Biochemist: The binder covers several helices and adjoining strands on a nucleotidyltransferase domain-containing protein from Paenibacillus.

The target is: MQNIFEVAHTLVNHVRANFPEDIALIAYYGSYAQGTAAKRSDLDFFFIPATSDGYRASLQFVLEDISFDFWPISWERAERMAAFEEPQTTIIANCEILYVRSDEDCARFLKLRETTLQMSR

The starting antibody Fv is: VH: QVQLQQSGAELVKPGASVKLSCKASGYSFTASKFYWVKQRPGQGLEWIGEITTSSGITNFNEKFKSKATLTVDKSSSTAYMQLSSLTSEDSAVYYCTRWDFLRYWGQGTLVTVSA VL: DIQMTQSPASLSVSVGETVTITCRASENFPTIFAWYQQKQGKSPQLLVYAASYLADGVPSRFSGSGSGTQYSLKINSLQSEDFGSYYCQHKYVFHATFGGGTKLEIK

Structural biologist: All structures and binding effects here are computed and await experimental testing. Numbering is sequential along each chain. HC and LC mark the binder's heavy and light chains; unmarked residues are the target's. Each variant is compared with the parent, the best design so far.

Biochemist: HC F101 in CDR-H3 packs against L110, while LC E27 in CDR-L1 has no stable contact. What is the net effect of HC F101->W with LC E27->R?

Structural biologist: A predicted loss in binding. The tryptophan still meets L110 and the arginine only grazes E6, so the contacts leave the loss unexplained.

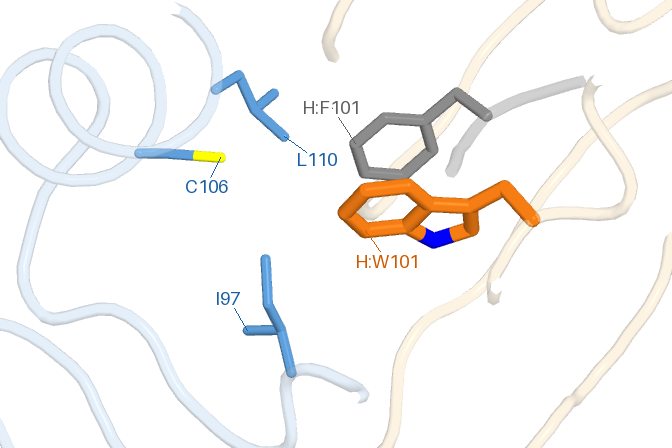
HC F101->W near I97, C106 and L110, with the old side chain gray, the new orange and target residues blue. Throughout, dashed lines are the polar contacts of just the one model drawn; the description keeps to bonds found in a majority of the models.

Biochemist: HC S54 in CDR-H2 brushes N94, and LC Y92 in CDR-L3 rests on F5. What's the outcome of HC S54->H with LC Y92->M?

Structural biologist: No meaningful predicted shift. The histidine skims Q34 and N94, and the methionine leaves F5. LC F94 gains packing on E96, perhaps compensating.

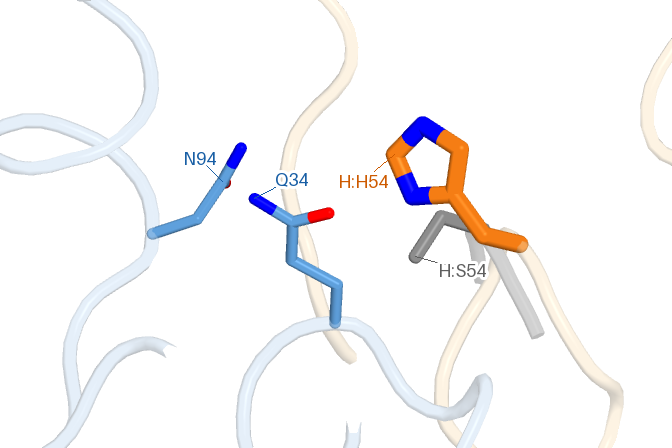
HC S54->H near Q34 and N94, with the old binder overlaid on the new pose.

Biochemist: HC Y104 in CDR-H3 grazes E114, and framework LC Y49 lies against A107 and L110. Suppose we introduce HC Y104->F and LC Y49->F?

Structural biologist: Binding would probably weaken. HC F104 loses its contact and LC F49 keeps only A107, although LC Y92 gains a hydrogen bond to H9. Either missing hydroxyl could matter.

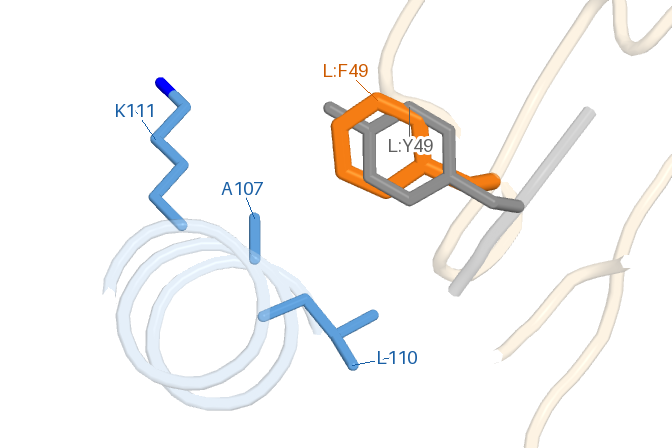
LC Y49->F near A107, L110 and K111.

Biochemist: In CDR-L3, LC K91 brushes E96 and LC V93 packs against F5 and Y28. What is the net effect of LC K91->W with LC V93->T?

Structural biologist: A large predicted loss, with a shifted pose. The tryptophan finds no partner, while the threonine meets H9 and hydrogen-bonds to the L98 backbone. Removing a positive charge near E96 or disturbing hydrophobic packing could be responsible.

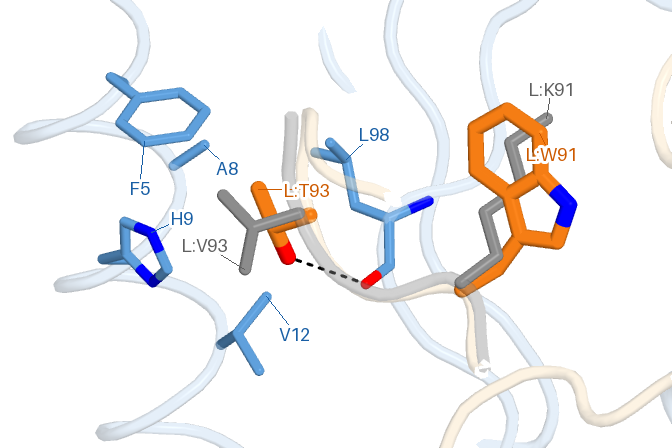
LC V93->T and LC K91->W near F5, H9 and L98, with the old binder overlaid on the new pose.

Biochemist: HC E50 in CDR-H2 sits near the like-charged E96, and HC W99 in CDR-H3 covers L110, E114 and L117. What comes of HC E50->T with HC W99->K?

Structural biologist: A predicted reduction. The threonine makes no contact and the lysine merely grazes L117, though HC D100 adds packing on R113. Losing the broad indole plausibly outweighs any relief from repulsion.

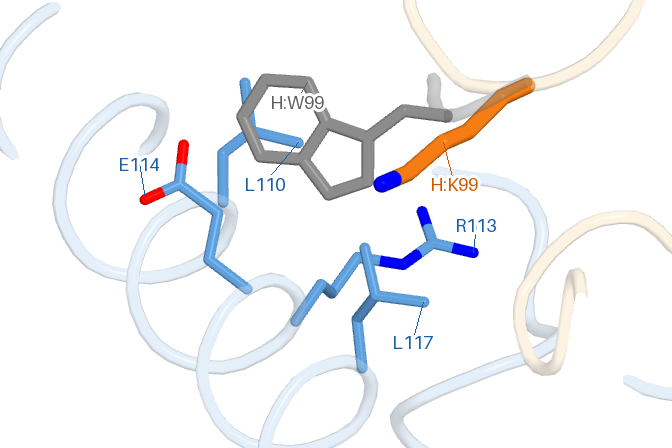
HC W99->K near L110, R113, E114 and L117.

Biochemist: LC F29 in CDR-L1 rests on H9, and LC Y92 on F5. Suppose we make LC F29->A and LC Y92->W?

Structural biologist: Probably little change in predicted binding. The alanine loses H9, but the tryptophan hydrogen-bonds to it and packs against both it and V12. LC F94 also meets E96. One ring may be standing in for another.

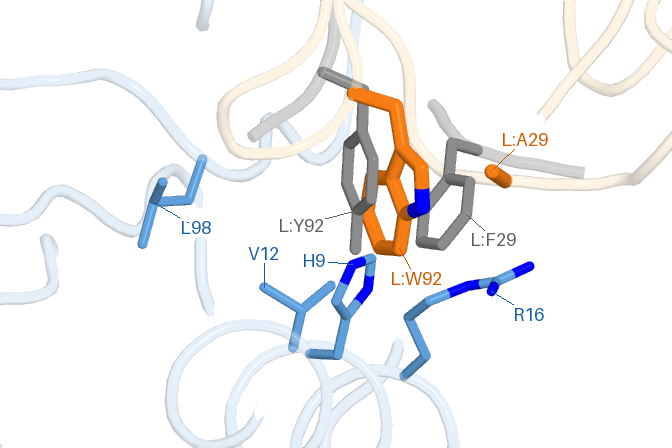
LC Y92->W and LC F29->A near H9, V12 and L98, with the old binder overlaid on the new pose.

Biochemist: HC S28 in CDR-H1 shares a backbone hydrogen bond with L117, and LC Y49 covers A107 and L110. What is the net effect of HC S28->E with LC Y49->E?

Structural biologist: A predicted loss. HC E28 lets go of L117, and LC E49 keeps only L110. The missing bond may hurt, as may a carboxylate on a nonpolar patch.

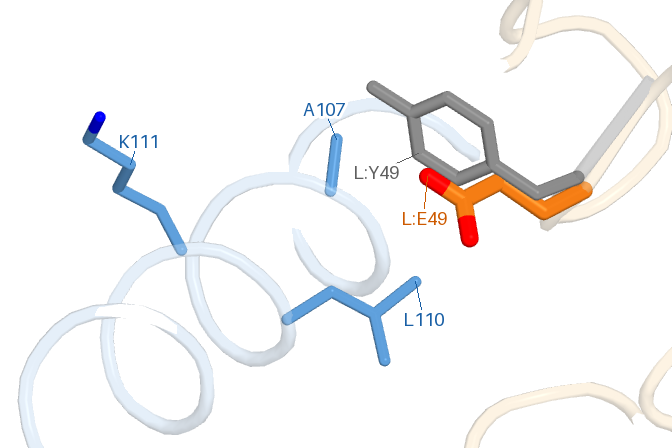
LC Y49->E near A107, L110 and K111.

Biochemist: HC S32 in CDR-H1 skims N94 and L117, while LC I32 in CDR-L1 packs against I97. What's the outcome of HC S32->A with LC I32->Y?

Structural biologist: No meaningful modeled shift. The alanine brushes N94, and the tyrosine gives up I97 to graze C106. Possibly offsetting that, HC D100 packs against R113 and the LC N28 backbone hydrogen-bonds to R16.

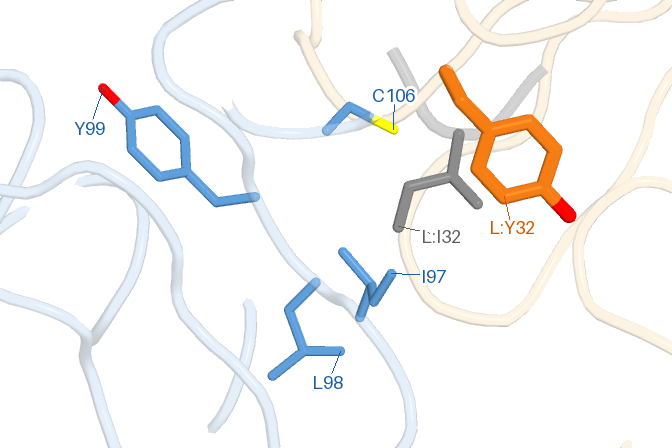
LC I32->Y near I97, Y99 and C106.

Biochemist: Suppose we pair HC Y104->H with LC Y92->I, replacing the tyrosines that graze E114 and rest on F5, respectively?

Structural biologist: Binding would likely weaken. The pose moves and the histidine has no stable contact, though the isoleucine retains F5. Both variants replacing HC Y104 fare worse, but neither isolates it.

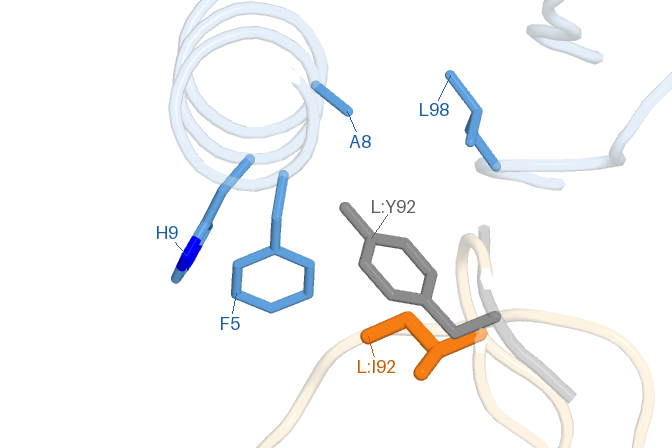
LC Y92->I near F5, H9 and L98.

Biochemist: LC A51 in CDR-L2 brushes D103, and LC Y92 sits on F5. What is the net effect of LC A51->T with LC Y92->F?

Structural biologist: A predicted gain, making this the parent. The threonine packs against D103, the phenylalanine against L98, and LC F94 against E96. Fuller contact at D103 could help, as could a nonpolar ring beside leucine.

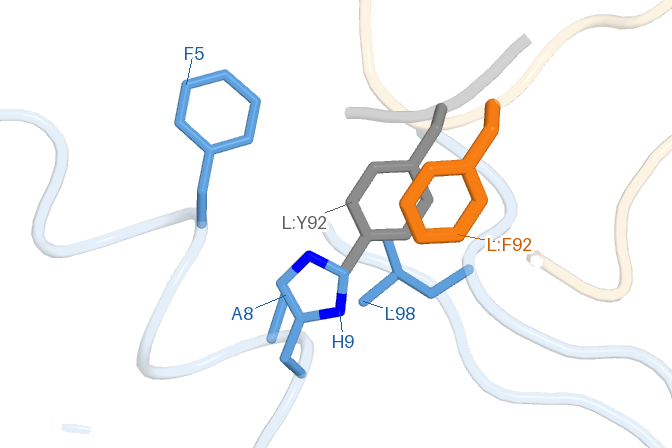
LC Y92->F near F5, H9 and L98.

Biochemist: LC Y53 in CDR-L2 spans D103, E104 and A107, and LC F92 meets L98. What comes of LC Y53->G with LC F92->H?

Structural biologist: A large predicted reduction. No reliable pose emerges, so the new contacts are unknown. Deleting one ring and making another polar may undermine two footholds at once.

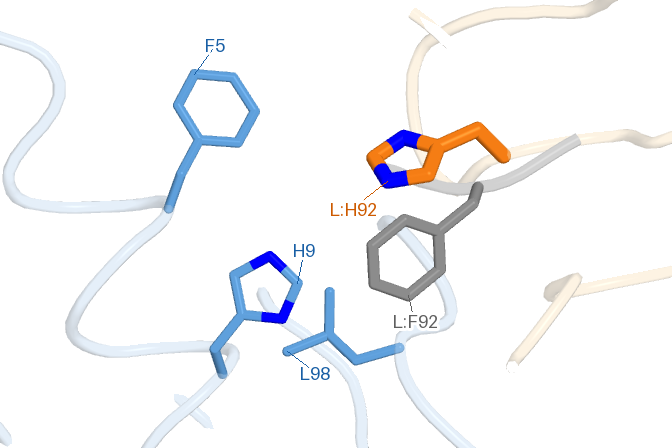
LC F92->H near F5, H9 and L98, with the variant overlaid on the parent's pose.

Biochemist: In this parent, HC S28 only skims T116, L117 and S120, and HC L102 in CDR-H3 has no stable contact. Suppose we introduce HC S28->N and HC L102->A?

Structural biologist: Binding would likely improve, so both carry forward. The asparagine packs against L117 and restores the backbone hydrogen bond, perhaps securing that edge. HC D100 gains packing on R113. The alanine touches nothing, but could act indirectly.

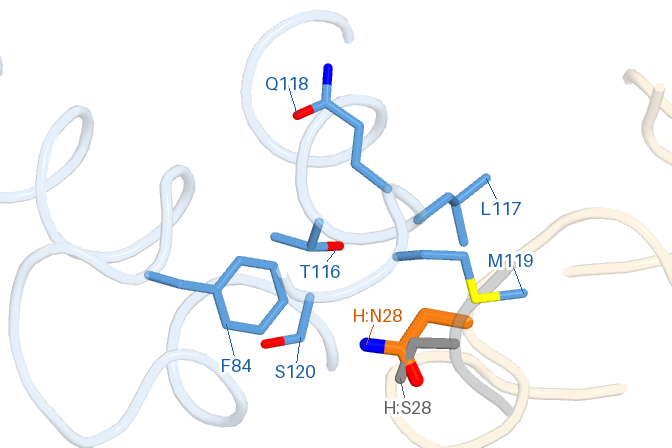
HC S28->N near T116, L117 and S120.

Biochemist: HC N28 now holds L117, and LC T51 packs against D103. What is the net effect of HC N28->S with LC T51->H?

Structural biologist: A large predicted loss. The serine only brushes M119, while the histidine packs against D103 and hydrogen-bonds to it. HC W99 gains L110, but HC D100 loses packing on L110 and R113. The new bond apparently cannot repay those losses and the release of L117.

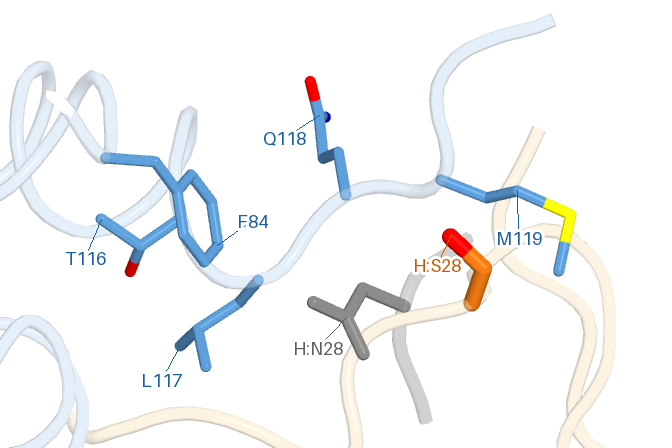
HC N28->S near T116, L117 and M119.

Biochemist: Neither LC T31 in CDR-L1 nor LC K91 makes a stable contact in this parent. What's the outcome of LC T31->V with LC K91->R?

Structural biologist: A predicted improvement, and the new parent. The valine packs against I97, L98 and Y99, the arginine forms a salt bridge with E96, and HC I57 gains Y32. Replacing a hydroxyl with a methyl plausibly suits that hydrophobic strand, and arginine's longer reach may suit E96.

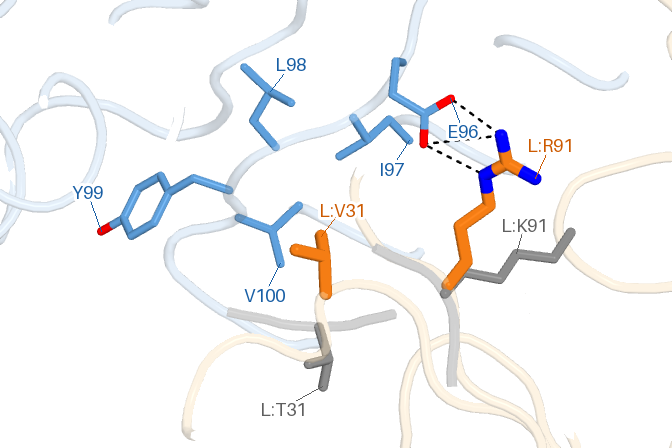
LC T31->V and LC K91->R near E96, I97, L98 and Y99.

Biochemist: HC K33 in CDR-H1 packs against and hydrogen-bonds to Y32 and N94, and forms a salt bridge with E96. LC I32 contacts I97 and L110. Suppose we make HC K33->N and LC I32->T?

Structural biologist: Binding would probably weaken. The asparagine keeps only a hydrogen bond to E96, and the threonine just grazes C106. The pose shifts, gaining contacts with N94, D103 and F5, but CDR-H1 loses grip on T116 and L117. Lysine's length and charge are likely missed, though the mutations are not separated.

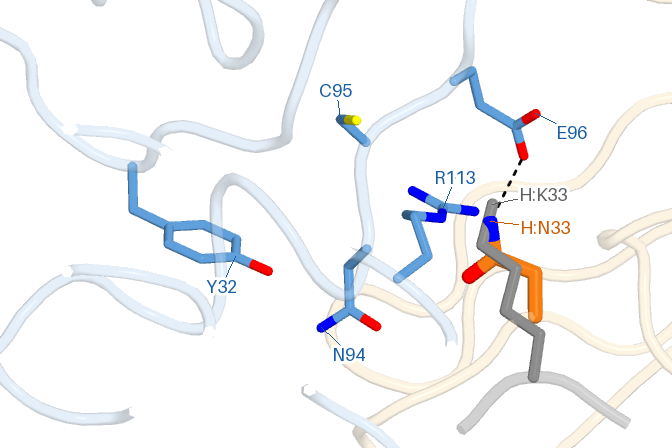
HC K33->N near Y32, N94 and E96.

Biochemist: Which design comes out best?

Structural biologist: The one combining HC S28->N and L102->A with LC T31->V, A51->T, K91->R and Y92->F. Its predicted binding is far better than the start's, with a confidently modeled interface.

Its sequence is: VH: QVQLQQSGAELVKPGASVKLSCKASGYNFTASKFYWVKQRPGQGLEWIGEITTSSGITNFNEKFKSKATLTVDKSSSTAYMQLSSLTSEDSAVYYCTRWDFARYWGQGTLVTVSA VL: DIQMTQSPASLSVSVGETVTITCRASENFPVIFAWYQQKQGKSPQLLVYATSYLADGVPSRFSGSGSGTQYSLKINSLQSEDFGSYYCQHRFVFHATFGGGTKLEIK

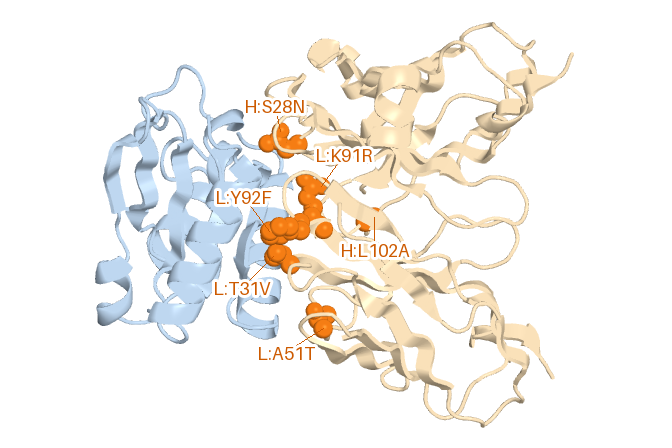
The final complex, with the target pale blue, the binder pale orange and side chains differing from the start as orange spheres.

Biochemist: What does this target want from a binder?

Structural biologist: The predictions favor long, positive side chains at HC 33 and LC 91 for E96, with HC D100 and HC R103 pairing with R113 and E114. They favor nonpolar packing from LC V31, LC I32 and LC F92 along I97 to Y99, and from LC V93 and LC F94 around F5 and Y28. Aromatics at HC 99, HC 101, LC 49 and LC 53 cover the helix from D103 to R113, with LC T51 beside D103 and HC N28 holding L117.

Since mutations came in pairs, individual credit remains uncertain. The predictions argue against stripping those helix-facing rings, putting glutamate at HC 28 or LC 49, removing positive charge near E96, or trading broad packing for a lone hydrogen bond.